Engineer: The target is a putative restriction endonuclease domain-containing protein from the PVC group.

Target sequence: MSALPSSPLVSVEEYLAGEAVAEQKHEYVGGMIYMMAGGRNRHHRIATNAVATLHAGLRGQRCAAFNSDTKVRVRSTPKTRFYYPDAMVVCEPNPEDDVFQDQPVVIVEVLSESTRRVDEGEKRDAYLTIPSLRVLLLVEPERPRVSVDRRGSDGGFERSWREGEDAVVALPELGSELPLRELYAA

Starting minibinder sequence: MKKRYLIRVKPKDNKTLSPEERAKLWRAIFLIQAKFGGSDIDELKKAAKEEASKLGYDVEIDPDDDDQ

The predicted pose of the binder on its target:
């Protein structure tokens, strides 16, 4: 009988050093390394549209939009995590030489069937612990539907949904909006 | 955000990895991906296992989506 022995945990330093030379993205969850692979053009188009729309709406403001090549570092969980949100907005960015952001205000994740459990569970739970986070958007790739977790005045998040091409996710936190028609544009 | 694979490593002789050995191993695994450039996960798994074996390690790469 062959049992896989426990794998040594990877430090944050080791992860970041390896990630600096990697061709594929890796997520880091408290010492565990997950390789990310694959993806459909539909997923990538929606992610690109999200970044583009957020960026356009932020013109002239201090907040900046980042695409899926920028890591978010989550230190509010018991052990540090690194993820690559499909889009995020940061209003107090880390220094330009850093390779991650600590203080996202808005995070957008485009769902996929192979990672839905992680996106709606592990990642959602981790993201909602981040003190700076105001809005988390989980975007359906196959139809115009977005779940919205929004931080209320009591500090807790309330979940709602927007559905249909004519729907709009208001982003008063940024003085902006994210129309689903823009998000799902071909 | 498409498919996620857990990477596990172990030295073949059960020795504890030094920080330097871990860094060398992980760097080698990360760089193998560049040689294959794509979504051919089976070829990547094979290459990663071969390279890790040259360095004295076993590696397993398994999907993290066992509910799908």
């Amino acid at each position: 009988m062959s049992a896989l022995p426990s794998s040594p945990l990877v430090s944050v330093e080791e992860y970041l050093a390896g990630e600096a030379v990697a061709e594929q993205k890796h997520e880091y969850v408290g010492g565990m390394i997950y390789m990310m692979a694959g993806g459909r053009n539909r997923h990538h188009r929606i992610a690109t549209n999200a970044v583009a729309t957020l960026h356009a709406g932020l013109r002239g403001q201090r907040c900046a939009a980042f695409n899926s090549d920028t890591k978010v570092r989550v230190r509010s969980t018991p052990k540090t995590r690194f993820y690559y949100p499909d889009a995020m907005v940061v209003c107090e960015p880390n220094p330009e030489d850093d390779v991650f952001q600590d203080q996202p205000v808005v995070i957008v994740e485009v769902l996929s069937e192979s990672t839905r459990r992680v996106d709606e569970g592990e990642k959602r739970d981790a993201y909602l612990t981040i003190p700076s986070l105001r809005v988390l958007l989980l975007v359906e790739p196959e139809r115009p539907r977005v779940s919205v977790d929004r931080r209320g005045s009591d500090g807790g998040f309330e979940r709602s949904w927007r559905e249909g091409e004519d729907a709009v996710v208001a982003l008063p936190e940024l003085g902006s909006e994210l129309p689903l028609r823009e998000l799902y544009a071909a | 955000m498409k498919k996620r694979y857990l990477i596990r490593v172990k030295p073949k002789d059960n020795k504890t990895l030094s920080p330097e050995e871990r860094a060398k191993l992980w760097r080698a695994i990360f760089l193998i991906q560049a040689k294959f450039g794509g979504s051919d996960i089976d070829e990547l798994k094979k290459a990663a296992k071969e390279e890790a074996s040259k360095l004295g390690y076993d590696v397993e790469i398994d999907p993290d989506d066992d509910d799908q």

Analyst: All structures here, and all verdicts on whether binding rises, falls or holds, are computed rather than measured.

Engineer: What does arginine in place of the binder's Lys2 do?

Analyst: It ranks about the same, so the starting design remains the running best. Both loop residues make backbone hydrogen bonds to target Ser112 and Ser114. Arginine adds contact with target Met36 and salt bridges to Asp86, Glu109 and Asp119, but it also approaches the target's positive Lys123, which may offset those attractions.

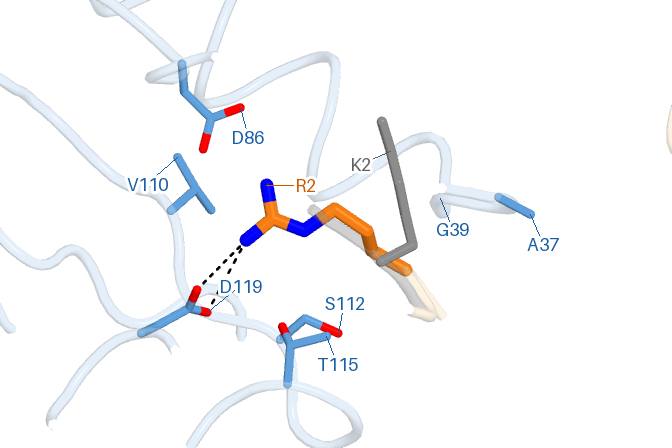
Arginine (orange) in place of binder Lys2 (gray), with target residues in blue, including Asp86, Ser112 and Asp119. The close-ups each come from a single predicted structure, whose polar contacts are dashed; the description keeps to bonds found in a majority of the models.

Engineer: And glutamate in place of Met1?

Analyst: That brings a predicted gain and becomes the running best. Methionine rests against target His43, whereas glutamate lies along target Glu113 and Ser114 and hydrogen-bonds to the serine. A polar side chain probably suits this polar loop better. Binder Asp66 also gains contact with target Arg117.

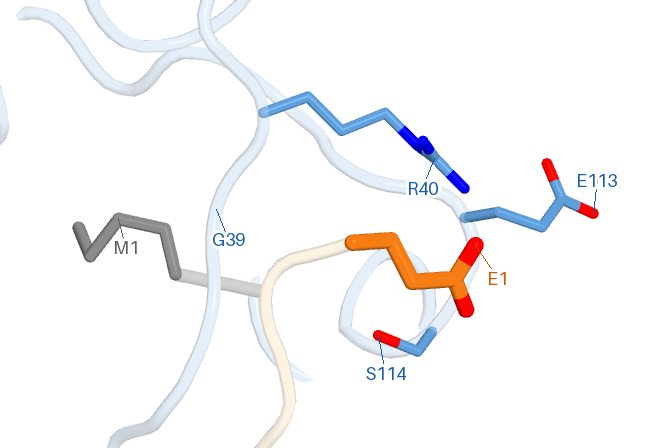
Glutamate in place of Met1, with the old binder laid onto the new pose, near target Arg40, Glu113 and Ser114.

Engineer: In the binder's first helix, what about threonine in place of Phe30?

Analyst: This mutant ranks worse and is dropped. The phenylalanine ring spans target Gly18, Glu19, Ala22, His26 and Ile33, while threonine reaches only Ala22 and seems too small for the space. Binder Trp26 also trades target Val10 for Gly18 and His26.

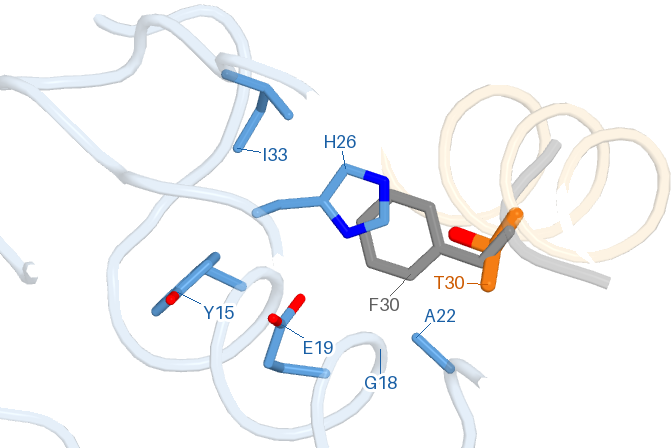
Threonine in place of Phe30, with target Gly18, Glu19, Ala22, His26 and Ile33.

Engineer: How does glycine in place of Arg8, in the first strand, fare?

Analyst: The predicted loss is large, so arginine stays. Arg8 leans on target Ser7, but the mutant cannot be placed reliably on the target, leaving no new contacts to interpret. Glycine's flexibility may destabilize the strand, which pairs with a strand of the target.

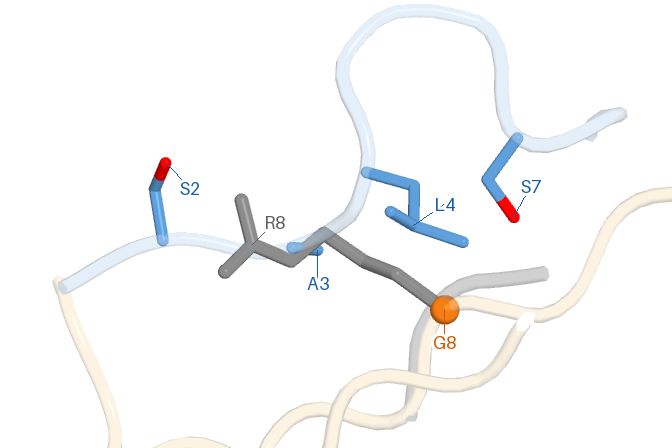
Glycine in place of Arg8, with target Ala3, Leu4 and Ser7.

Engineer: What about valine in place of Lys3, in the same strand?

Analyst: It underperforms in silico and is not kept. Either residue pairs backbone to backbone with target Ala37, so the local contacts don't explain the result. Farther off, binder Lys10 loses target Leu4 and Pro5, and binder Glu60 also loses Leu4.

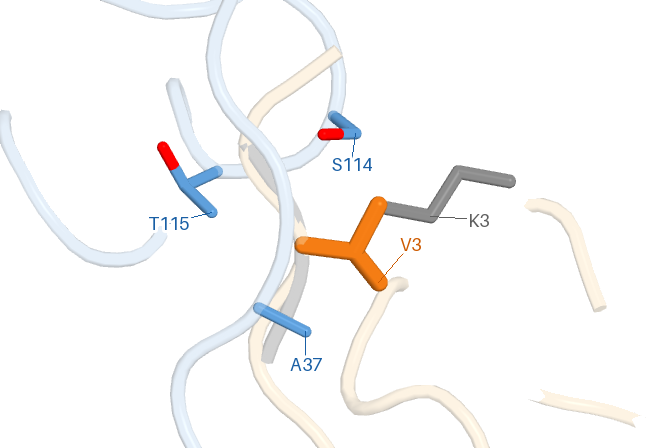
Valine in place of Lys3, near target Ala37, Ser114 and Thr115.

Engineer: And asparagine in place of Ala34, in the first helix?

Analyst: It ranks better and joins the running best. Alanine simply touches target Glu23. Asparagine keeps that contact, adds target Ala22, and hydrogen-bonds to the backbone of target Val21 and Glu23. Its amide likely suits the backbone groups left available where the target's helix ends.

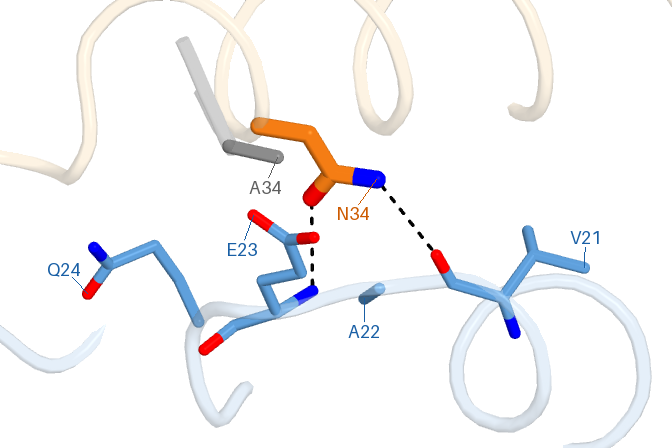
Asparagine in place of Ala34, beside target Val21, Ala22, Glu23 and Gln24.

Engineer: What happens with glutamate in place of Asp65, in the binder's tail?

Analyst: The ranking is essentially unchanged, and aspartate stays. It only grazes target Arg117, and glutamate only grazes target Ser114, so neither acid appears to contribute much.

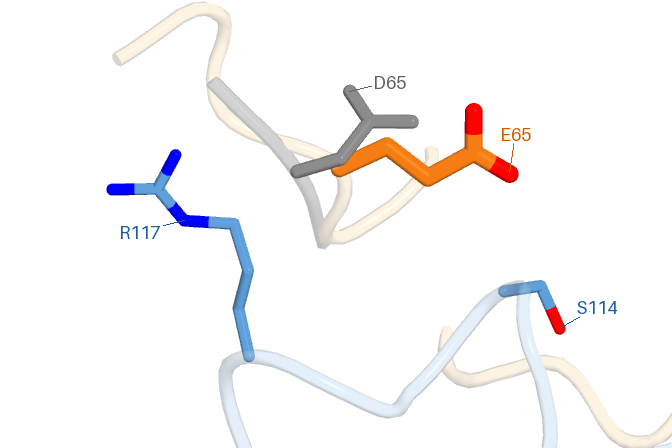
Glutamate in place of Asp65, with target Ser114 and Arg117.

Engineer: How about tyrosine in place of Trp26, in the first helix?

Analyst: That gives a predicted loss, so tryptophan is retained. It lies against target Val10 and Ile33, while tyrosine keeps only Val10, and binder Phe30 loses target Glu19. The broader indole probably bridges this hydrophobic patch better.

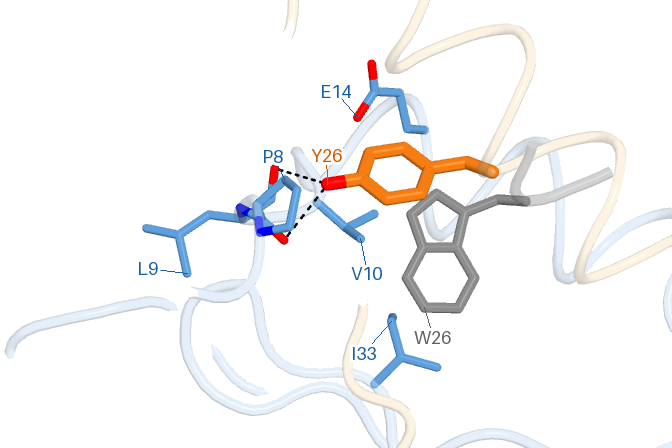
Tyrosine in place of Trp26, near target Val10, Glu14 and Ile33.

Engineer: And lysine in place of Arg8?

Analyst: It comes out about level, leaving the running best as it is. Lysine meets target Ser7 just as arginine does. Taken with the glycine result, this suggests that the position benefits from a side chain but does not need arginine's in particular.

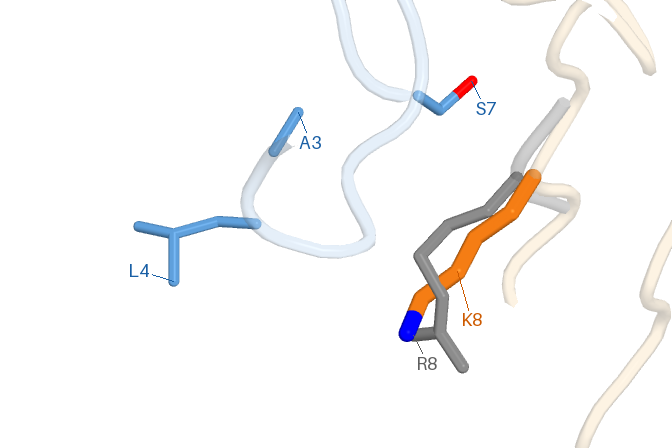
Lysine in place of Arg8, with target Ala3, Leu4 and Ser7.

Engineer: What about serine in place of Lys10 together with phenylalanine in place of Leu44?

Analyst: The pair outperforms the running best in silico, and both are carried forward. In the first strand, Lys10 brushes target Leu4, and serine is similarly marginal near target Ser6 and Pro8. In the second helix, leucine and phenylalanine both sit against target Met35. Elsewhere, binder Lys2 exchanges target His43 and a salt bridge to Asp86 for contact with Met36. An aromatic ring can pair well with methionine, but neither replacement can be credited alone.

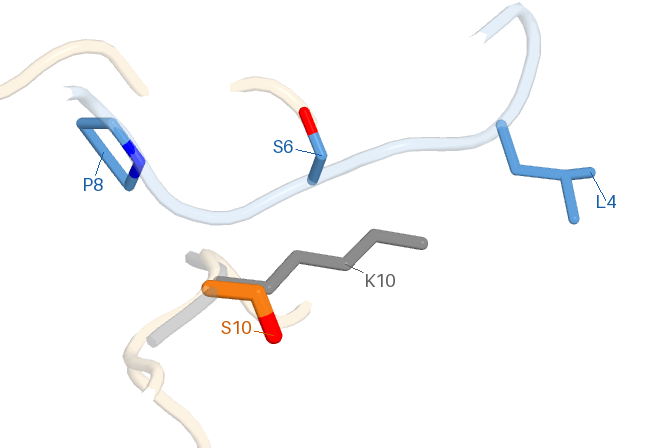
Serine in place of Lys10, near target Leu4, Ser6 and Pro8.

Engineer: Then what does isoleucine in place of Phe44 do?

Analyst: It makes no clear difference to the ranking, and phenylalanine stays. Isoleucine has no lasting contact with the target, so the ring's contact with target Met35 looks dispensable. Binder Lys2 also leaves target Met36 and regains its salt bridge to Asp86, which might compensate.

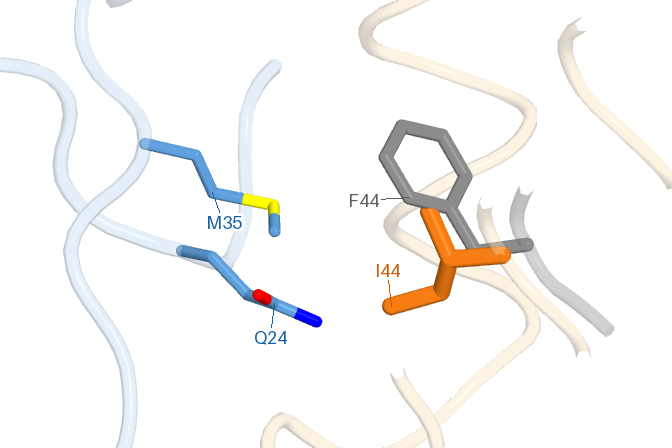
Isoleucine in place of Phe44, with target Gln24 and Met35.

Engineer: How does tryptophan in place of Phe30 fare?

Analyst: It ranks worse and is set aside. Tryptophan keeps target Gly18, Ala22, His26 and Ile33 and adds a hydrogen bond to the Gly18 backbone, but it loses Glu19. Neighboring binder Leu31 also comes off target Val21. The bulkier ring may disturb the helix's fit by more than a hydrogen bond can repay.

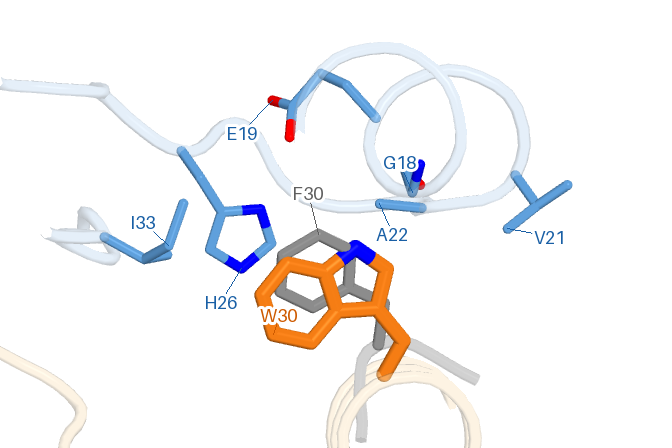
Tryptophan in place of Phe30, among target Gly18, Glu19, Val21, Ala22, His26 and Ile33.

Engineer: And aspartate in place of Leu31?

Analyst: A predicted loss follows, so leucine remains. It covers target Val21, whereas aspartate finds no stable partner. Binder Arg27 loses Val21 too, and binder Phe30 loses target Glu19 and Ile33. A short, charged side chain seems a poor match for this nonpolar spot and may loosen its neighbors.

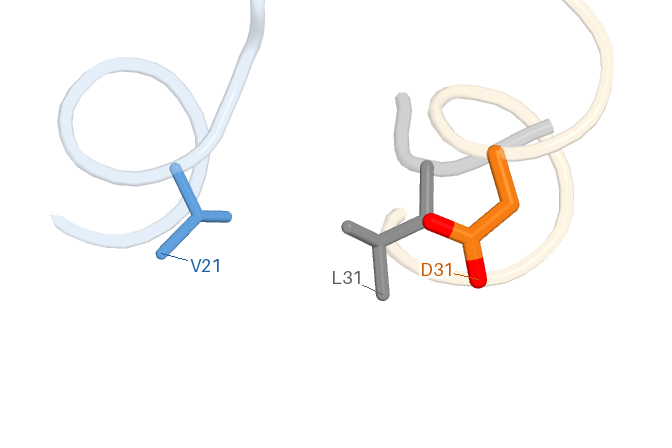
Aspartate in place of Leu31, with target Val21.

Engineer: What about lysine in place of Ala23, earlier in that helix?

Analyst: This mutant ranks better and becomes the running best. Alanine scarcely reaches target Glu14, while lysine extends along target Glu13, Glu14 and Ala17. Binder Arg27 also gains contact with Ala17 and a hydrogen bond to its backbone. The extra reach probably helps, and a positive charge suits the acidic surroundings, although no salt bridge is modelled for the lysine.

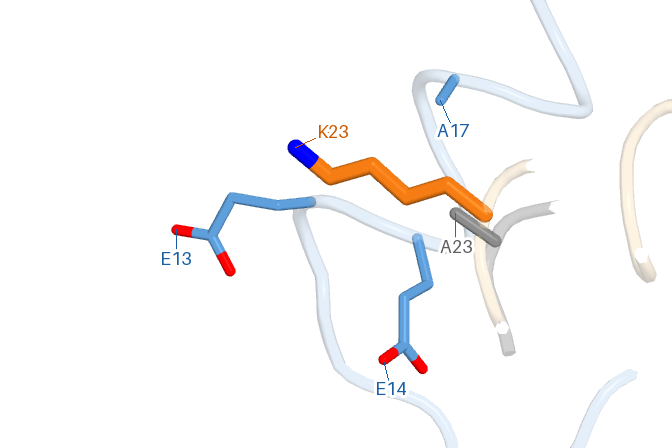
Lysine in place of Ala23, beside target Glu13, Glu14 and Ala17.

Engineer: What happens with glutamine in place of Arg8 plus valine in place of Phe30?

Analyst: Together they underperform in silico, and neither is kept. Binder position 8 swaps a faint contact with target Ser7 for one with Met32. Valine touches target Gly18, Val21 and Ala22 but gives up Glu19, His26 and Ile33. Binder Trp26 also loses target Val10, and binder Arg27 loses target Ala17. Blaming the missing ring would fit the threonine result, but this mutant does not separate the replacements.

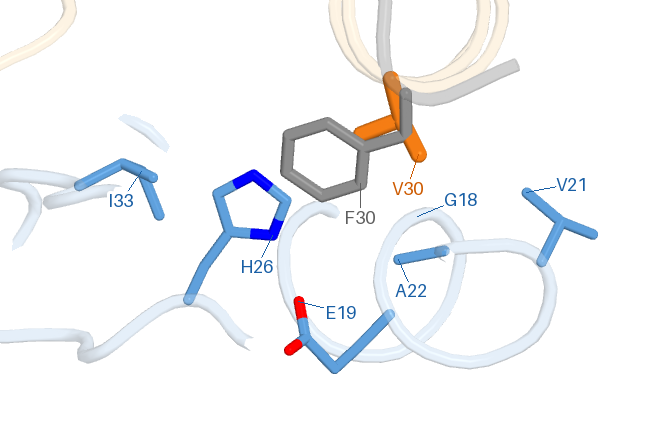
Valine in place of Phe30, among target Gly18, Glu19, Val21, Ala22, His26 and Ile33.

Engineer: And phenylalanine in place of Leu6, in the first strand?

Analyst: It is roughly a tie, so leucine stays. Leucine contacts target Met32 and Tyr34. Phenylalanine keeps only Tyr34, while binder Ile7 settles against target Ile33, so the changes may balance.

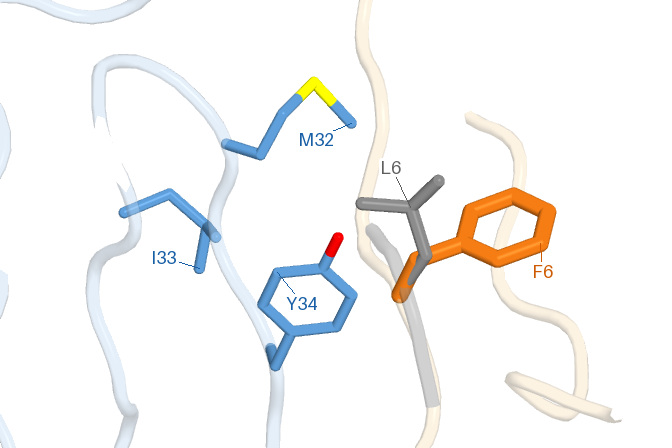
Phenylalanine in place of Leu6, near target Met32, Ile33 and Tyr34.

Engineer: Which design is best overall?

Analyst: The one with glutamate in place of Met1, serine in place of Lys10, lysine in place of Ala23, asparagine in place of Ala34 and phenylalanine in place of Leu44. It ranks far better than the start, and its interface is predicted with confidence.

Its sequence: EKKRYLIRVSPKDNKTLSPEERKKLWRAIFLIQNKFGGSDIDEFKKAAKEEASKLGYDVEIDPDDDDQ

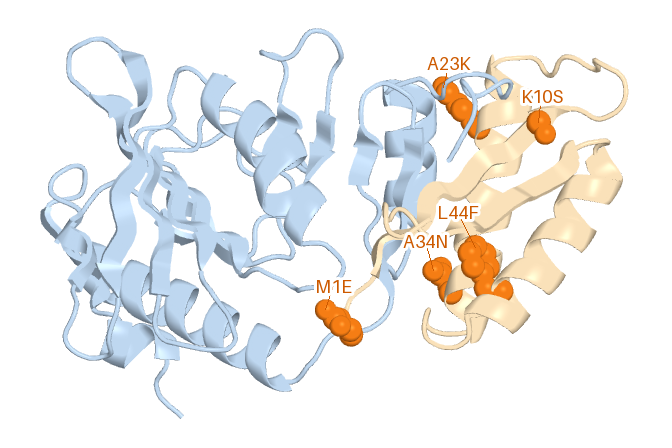
The whole final complex, with the target pale blue, the binder pale orange and the side chains that differ from the start as orange spheres.

Engineer: So what does this target want from a binder?

Analyst: The predictions favor a paired strand and a closely fitted helix. In the strand, binder Lys3, Tyr5 and Ile7 make backbone hydrogen bonds with target Ala37, Met35 and Ile33, while binder Arg4 forms salt bridges to target Glu27 and Glu122.

On the helix, they favor hydrophobic side chains of particular sizes: tryptophan at 26 across target Val10 and Ile33, phenylalanine at 30 between the target's helix and Ile33, and leucine at 31 over target Val21. Around that core, they favor polar residues that reach a partner: glutamate at 1 by target Ser114, lysine at 23 by target Glu13 and Glu14, and asparagine at 34 against the target's backbone. Binder positions 2, 6, 8, 44 and 65 each tolerate a broadly similar side chain.

The predictions argue against glycine at binder position 8, valine at 3, tyrosine at 26, aspartate at 31, and either shrinking or enlarging Phe30. Added salt bridges or hydrogen bonds do not ensure a predicted gain, particularly when they come with a nearby like charge or cost the helix its close fit.